# Stepwise changes to a minibinder for a Xenorhabdus core-binding domain protein

The target was the core-binding (CB) domain-containing protein from Xenorhabdus cabanillasii.

Target sequence: MRAAELERNGVSTQNDTEDLTVGDLLHKYLNDPDLGGKAGKTKKYVLNMLLDSDLSKLTLSELSVSHIIEYCKQRRSTGITPSTINHDVSYLTSVLKSAKPIYNIDYVSNPAYEARPLLIQMG

Starting binder sequence: MTAEQIDAEEDARILIQAARNYLRNGYPADARRLRSMLRGDRRDSDSPILRAALDRVLRTITELLS

This is the structural model for those sequences.
Amino acid sequence: MRAAELERNGVSTQNDTEDLTVGDLLHKYLNDPDLGGKAGKTKKYVLNMLLDSDLSKLTLSELSVSHIIEYCKQRRSTGITPSTINHDVSYLTSVLKSAKPIYNIDYVSNPAYEARPLLIQMG
Amino acid sequence: MTAEQIDAEEDARILIQAARNYLRNGYPADARRLRSMLRGDRRDSDSPILRAALDRVLRTITELLS
Repeated sequence: MRAAELERNGVSTQNDTEDLTVGDLLHKYLNDPDLGGKAGKTKKYVLNMLLDSDLSKLTLSELSVSHIIEYCKQRRSTGITPSTINHDVSYLTSVLKSAKPIYNIDYVSNPAYEARPLLIQMG
Repeated sequence: MTAEQIDAEEDARILIQAARNYLRNGYPADARRLRSMLRGDRRDSDSPILRAALDRVLRTITELLS
């Protein structure tokens, strides 16, 4: 979508992450032959499922603990166990941590990491 | 360190922490489930870096469960 690219290029003088989505980061990771290409099958499956989810449509700056919790509640309502869901969130945690050191994206927040204590209490 | 090494080390720390949290909160079945999934990943991986990181995670979880 060119409109999102135009907004990104035409206005900000700082490296603002508001236009990059969770899906953009997941796609970078999954298409990286040294990262996603070498990841275990479980991690690949989880990240592709997250890429297909509503979470992936949020920008990195929009992504919040509340969004993570809501996603997990929706997954639990379909019969997925809490341990599977918490494991899935752990892989999202690691991908979010890769944004700055690997892809030079100016993003240091980690709502997936922050959500983990609440998810464990819910289990 | 390479990007793959950084990624594998982060996953290892997070997975060990998850297992420790499961056990501290009284959920040993969840820690065993996590271990089982990771054994599959280790068995299926051709990456020496990933296999080594998973060996460390699996050993740590097994020690925590014993």

All structures and binding outcomes below were predicted by computer, and none was measured in the laboratory.

## Step 1: L34I

The L34I change was computed to be unfavorable, so the starting design remained the incumbent, the best design so far. Leu34, in the binder's second helix, had rested against the target's His87. With isoleucine, the binder could not be placed reliably. Isoleucine branches closer to the backbone than leucine, and its shape may have fitted this site less well.

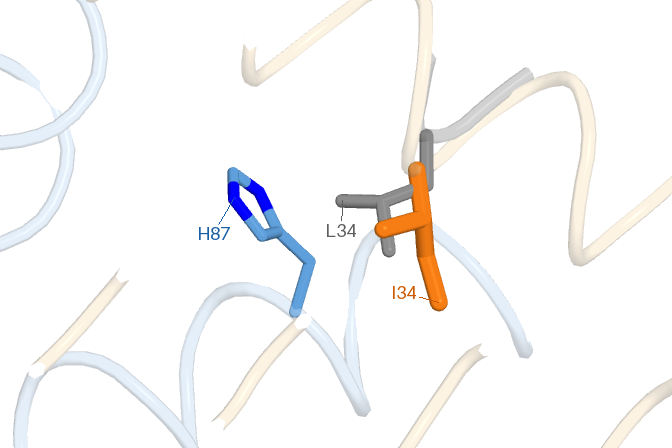
The L34I change is overlaid on the earlier pose beside target His87, with the old side chain gray, the new one orange and target residues blue. Dashes in these pictures mark polar contacts in a single prediction; the text counts only contacts that most of the models share.

## Step 2: D7Q

Predicted affinity was higher with D7Q, which became the incumbent. Asp7, in the binder's first helix, had hydrogen-bonded to target Tyr29, leaned on Tyr29 and Leu35, and formed a salt bridge with Lys43. Gln7 gave up the salt bridge but kept the rest and added packing and hydrogen bonds with Ser94. Binder Leu50 also left target Ala39. The longer amide, able to both donate and accept hydrogen bonds, probably helped by spanning Tyr29 and Ser94.

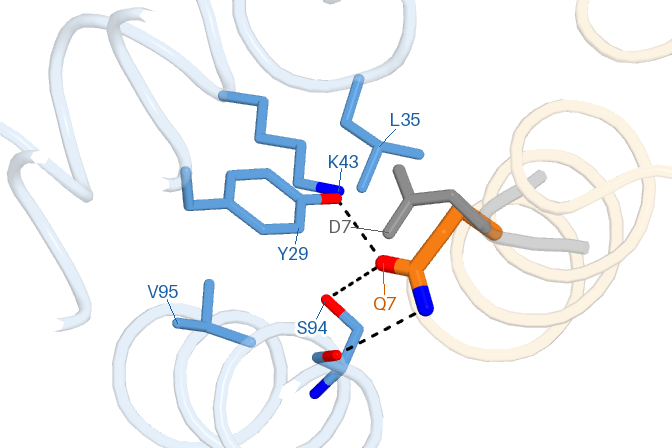
The D7Q change is shown with target Tyr29, Leu35, Lys43 and Ser94.

## Step 3: D11M/N21D

Together, D11M/N21D were predicted to diminish binding sharply and were discarded. In the binder's first helix, Asp11 had formed a salt bridge with target Lys43 and touched Tyr91, whereas Asn21 had no consistent partner. The variant gave no dependable model of the complex. Losing the charge pair was a plausible cause, although the two changes were not tested separately.

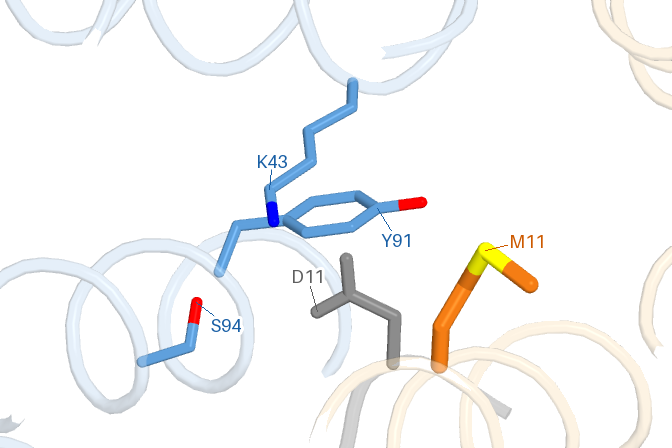
The D11M change is shown with target Lys43, Tyr91 and Ser94.

## Step 4: D41L

The D41L change was computed to be strongly unfavorable and was rejected. Asp41, in the binder's second helix, had lain against target Gly40 and hydrogen-bonded to Thr42 and to the backbone of Lys41 and Thr42. No convincing pose emerged with leucine. Its hydrocarbon side chain cannot form such bonds and presumably left these polar groups without a partner.

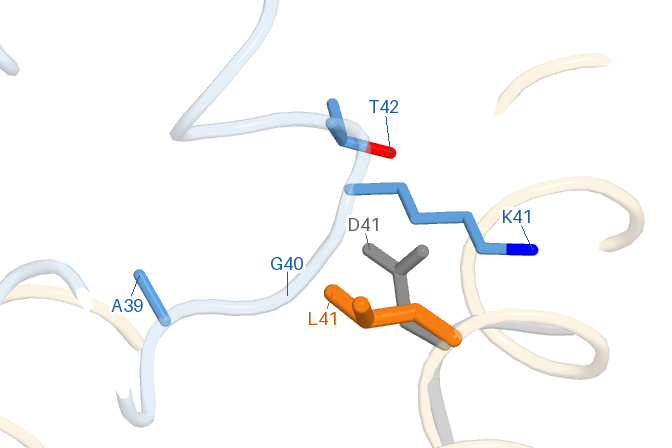
The D41L change is overlaid on the earlier pose near target Gly40, Lys41 and Thr42.

## Step 5: Y27R/L64M

Predicted affinity was much lower with Y27R/L64M, and the incumbent stood. Neither Tyr27, in a binder loop, nor Leu64, in its third helix, had touched the target consistently, yet the variant's placement became uncertain. The contacts did not explain this result, though an effect on the binder's own fold was conceivable.

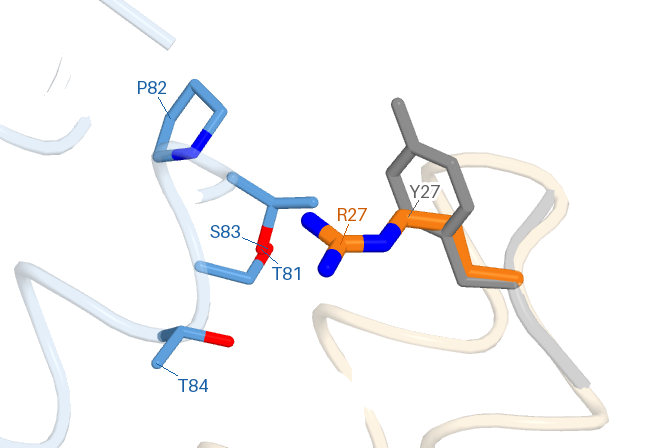
The Y27R change is overlaid on the earlier pose near target Thr81, Pro82, Ser83 and Thr84.

## Step 6: A3L/M37L

The A3L/M37L pair was predicted to boost binding greatly, and both changes joined Gln7 in the new incumbent. At the start of the binder's first helix, Ala3 had only grazed target Leu35, whereas Leu3 packed against Asp34, Leu35 and Ile102. In the second helix, Met37 had brushed Thr42, whereas Leu37 settled against Ser83, Thr84 and His87.

Elsewhere, binder Leu15 met target Ser90, the backbone of binder Asp30 hydrogen-bonded to Ser83, and binder Asp41 bonded to His87. The leucines may have improved the fit at two separate patches, but neither could be credited alone.

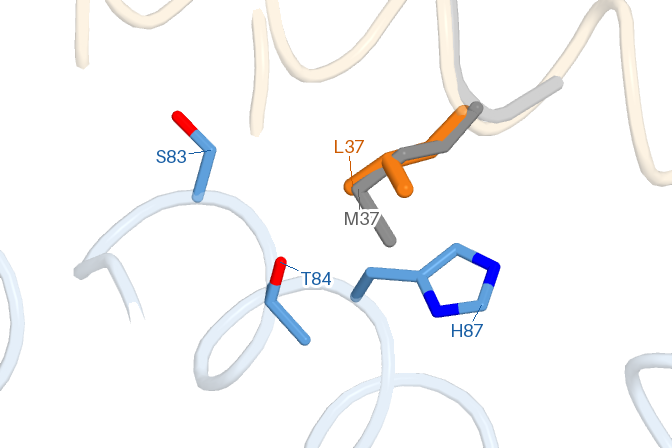
The M37L change is shown with target Ser83, Thr84 and His87, with the old binder overlaid on the new pose.

## Step 7: Y22A

Predicted affinity was essentially unchanged by Y22A, so the incumbent kept its tyrosine. Tyr22, in the binder's first helix, had packed against target Ser83, Asn86 and Ile120 and hydrogen-bonded to Asn86 and the backbone of Pro82 and Ser83. Ala22 scarcely reached Ser83.

The binder shifted, bringing its Ala18 to target His87 and its Tyr27 to Pro82, while its Ile14 left Thr93 and Ser94. The new contacts may have compensated, or tyrosine may have contributed less than its many contacts suggested.

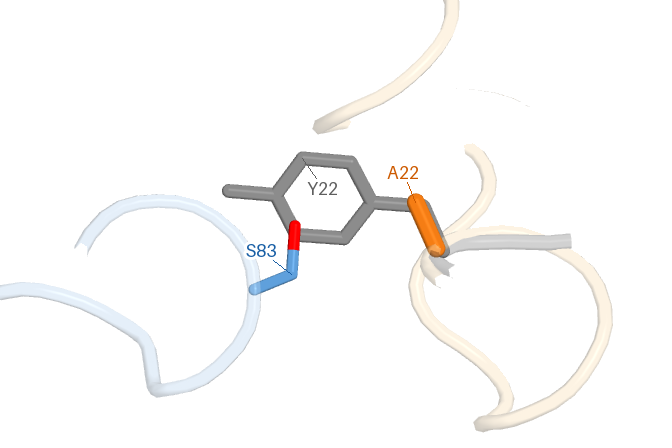
The Y22A change is shown with target Ser83, with the old binder overlaid on the new pose.

## Step 8: E4R

A large drop in predicted affinity followed E4R, which was not kept. Glu4, in the binder's first helix, had lain against target Lys38. Arg4 touched both Asp34 and Lys38, placing its positive charge near that of the lysine. Repulsion was a likely cause, and binder Leu3, Ile14 and Leu15 also lost packing against the target.

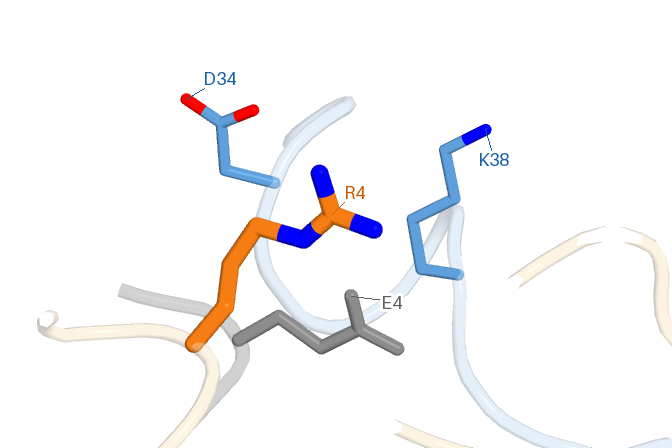
The E4R change is shown with target Asp34 and Lys38.

## Step 9: Q7D/D11R

The combination Q7D/D11R was computed to be highly unfavorable and was dropped. Binder Gln7 had bridged target Tyr29 and Ser94, while Asp11 had paired with Lys43, touched Tyr91 and hydrogen-bonded to Ser94. The variant had no trustworthy pose. Arginine at position 11 would be expected to repel Lys43, but the pair also reversed step 2, so the loss could not be assigned to one change.

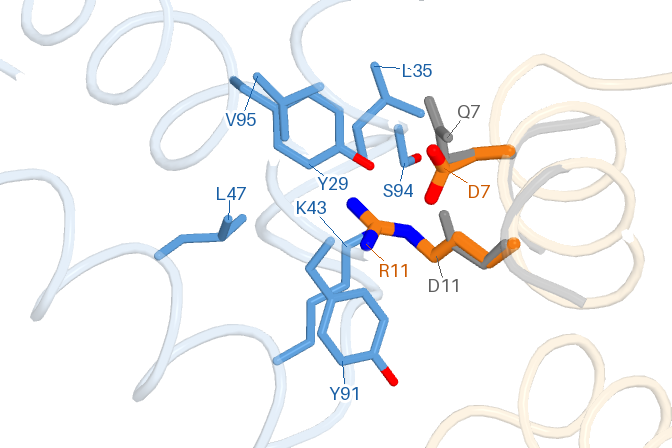
The Q7D/D11R changes are overlaid on the earlier pose near target Tyr29, Leu35, Lys43, Tyr91 and Ser94.

## Step 10: D41E

The D41E change was predicted to diminish binding substantially, leaving the incumbent in place. By this stage, binder Asp41 hydrogen-bonded to target Thr42, His87 and Tyr91. Glu41 lost His87 and Tyr91, lying instead against Gly40 and Lys41 and bonding to Thr42 and the nearby backbone. The binder moved, and its Glu10 came away from target Lys97. Taken with step 4, this suggested that the site needed both the polarity and the short reach of aspartate.

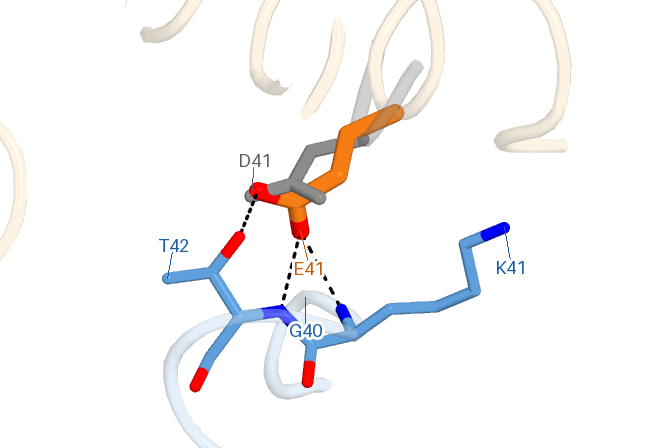
The D41E change is shown with target Gly40, Lys41 and Thr42, with the old binder overlaid on the new pose.

## Step 11: L37G

With L37G, predicted affinity was lower, and leucine was retained. Binder Leu37 had covered target Ser83, Thr84 and His87, whereas Gly37 made only glancing contact with Thr42. The pose shifted, and binder Asp11 lost its hydrogen bond to target Ser94. Removing the side chain probably cost useful packing, and glycine's flexibility may also have loosened the second helix.

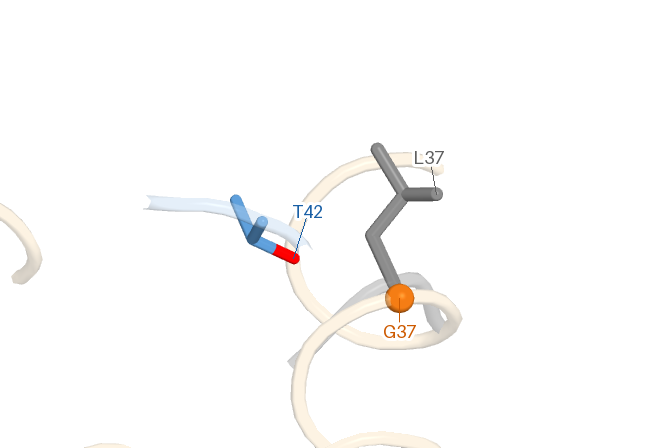
The L37G change is shown with target Thr42, with the old binder overlaid on the new pose.

## Step 12: L34M

Computed to be unfavorable, L34M did not displace the incumbent. Binder Met34 packed against target His87 just as leucine had, so this contact alone did not explain the outcome. However, binder Leu15 left target Ser90, and the backbone of binder Asp30 lost its bond to Ser83. Since isoleucine had also fared worse, leucine's particular shape seemed to matter beyond its hydrophobicity.

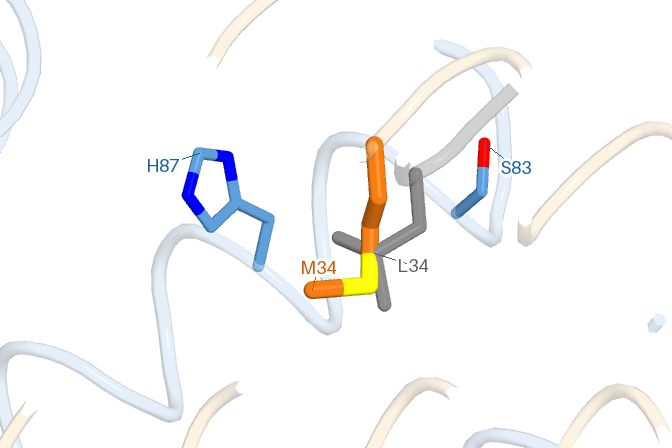
The L34M change is shown with target Ser83 and His87.

## Step 13: I14R/N25Y

Predicted affinity fell steeply with I14R/N25Y, and neither change was adopted. In the binder's first helix, Ile14 had packed against target Ser90, Thr93 and Ser94, with its backbone bonded to Arg116, and Asn25 had touched Ile120. The variant could not be positioned with confidence. A long, charged arginine may have fitted poorly against the target helix near Arg116, but the tyrosine could also have contributed.

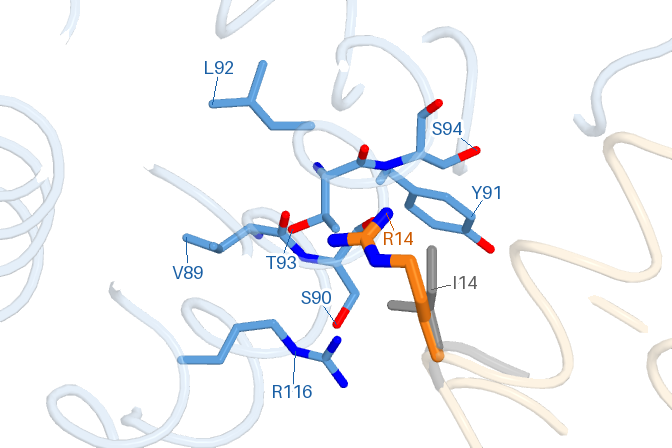
The I14R change is overlaid on the earlier pose near target Ser90, Thr93, Ser94 and Arg116.

## Step 14: L3A/Q7D

The L3A/Q7D pair was predicted to diminish binding markedly and was set aside. Both changes restored starting residues. Binder Ala3 kept target Ile102 but lost Asp34 and Leu35, while Asp7 regained the Lys43 salt bridge and lost the bond to Ser94. Binder Leu15 also left target Ser90 and Tyr91. The result agreed with steps 2 and 6, although it did not isolate the value of Leu3.

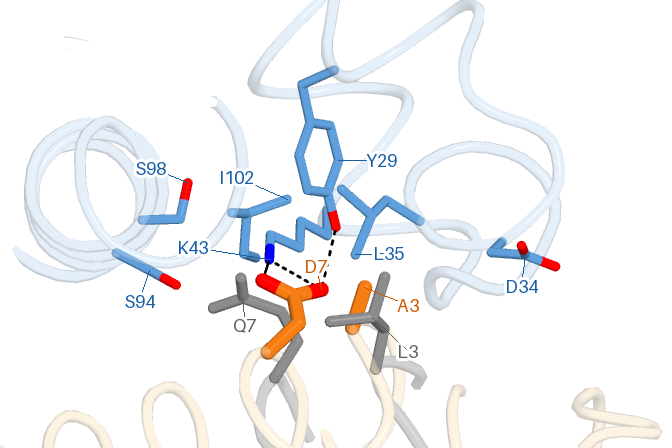
The L3A/Q7D changes are shown with target Tyr29, Asp34, Leu35, Lys43, Ser94 and Ile102.

## Step 15: Q7N/I14V

The Q7N/I14V variant had lower predicted affinity and was not carried forward. Each change shortened a binder side chain by one carbon. Asn7 still hydrogen-bonded to target Tyr29 and touched Leu35, but no longer bonded to Ser94. Val14 kept Ser90, Thr93 and its backbone bond to Arg116, but also lost Ser94. Either shortfall, or both, could have been responsible.

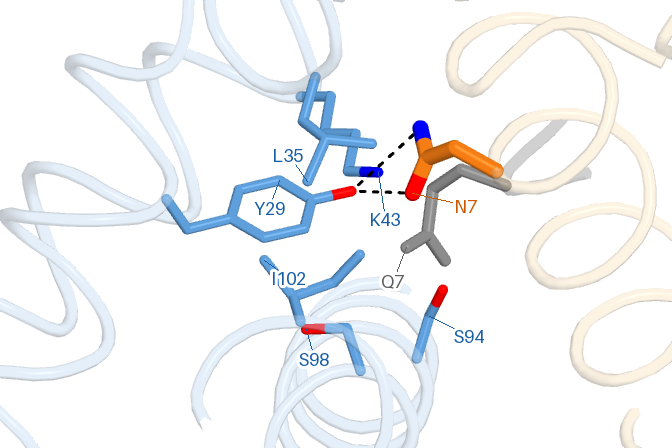
The Q7N change is shown with target Tyr29, Leu35 and Ser94.

## Step 16: Q7T

On its own, Q7T was computed to be very unfavorable, and glutamine stayed. Binder Thr7 touched only target Leu35, losing the hydrogen bonds to both Tyr29 and Ser94. Like aspartate and asparagine, threonine appeared too short to link those residues, so polarity alone did not seem sufficient.

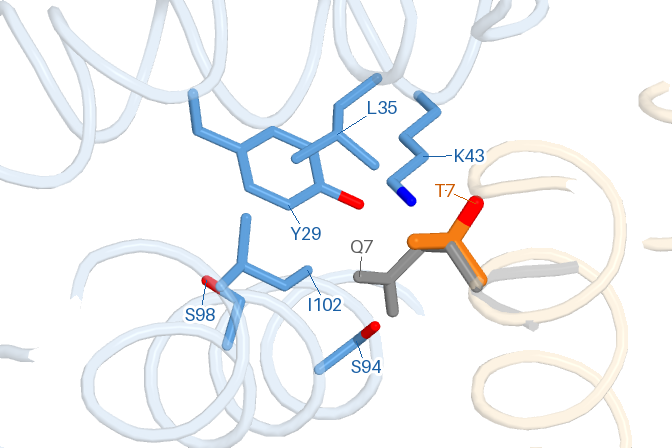
The Q7T change is shown with target Tyr29, Leu35 and Ser94.

## Step 17: Y22F

The Y22F change was predicted to boost binding and gave a new incumbent. Binder Phe22 lacked tyrosine's hydrogen bonds to target Pro82, Ser83 and Asn86, but packed against all three and against Ile120. Binder Asp44 also gained a backbone-to-backbone hydrogen bond with target Lys41. Because alanine had roughly matched tyrosine, one interpretation was that the ring's packing helped while the cost of accommodating the hydroxyl offset that benefit.

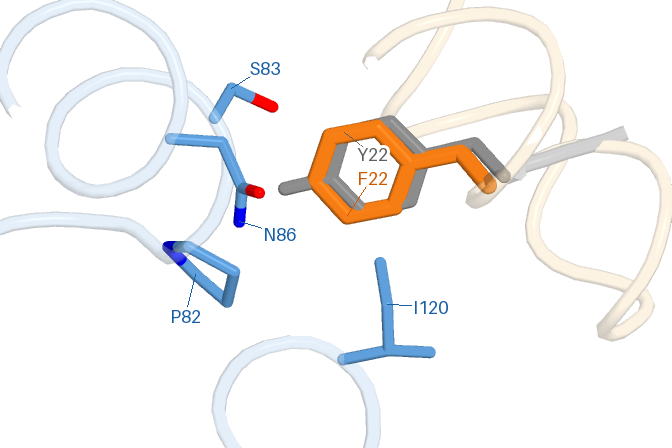
The Y22F change is shown with target Pro82, Ser83, Asn86 and Ile120.

## The final design

The best design overall carried A3L/D7Q/Y22F/M37L. Its interface was modelled with confidence, and its predicted affinity was much higher than that of the starting binder.

Final binder sequence: MTLEQIQAEEDARILIQAARNFLRNGYPADARRLRSLLRGDRRDSDSPILRAALDRVLRTITELLS

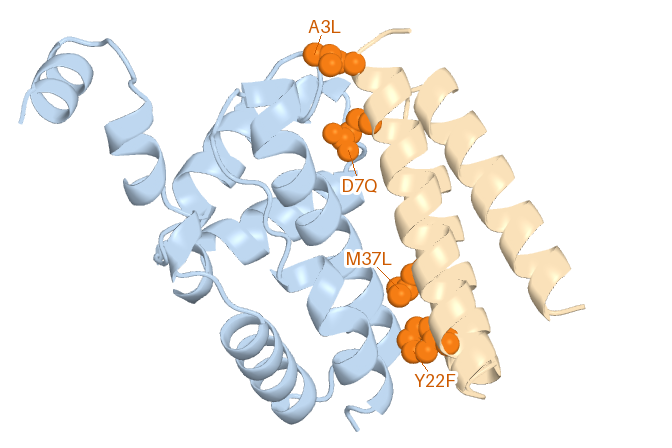
The final complex is shown with the target pale blue, the binder pale orange and the side chains that differ from the start as orange spheres.

## What the predictions favored

Along the binder's first helix, the predictions favored a long, neutral amide at position 7 to link target Tyr29 and Ser94, and a nonpolar ring at position 22 against Pro82, Ser83, Asn86 and Ile120. The acidic Glu4, Glu10 and Asp11 faced target Lys38, Lys97 and Lys43, respectively, while Leu3 lay against Asp34 and Ile14 against Ser90, Thr93 and Ser94. Support for positions 3, 11 and 14 came only from paired changes, and Glu10 was never varied.

In the second helix, the predictions favored leucines at positions 34 and 37 against target His87, and a short carboxylate at position 41 among Thr42, His87 and Tyr91. They argued against positive charge facing the target's lysines, shorter side chains at position 7 and glycine at position 37. Even the conservative changes L34I, L34M and D41E lowered predicted affinity, suggesting that this surface selected for length and shape as well as chemical class.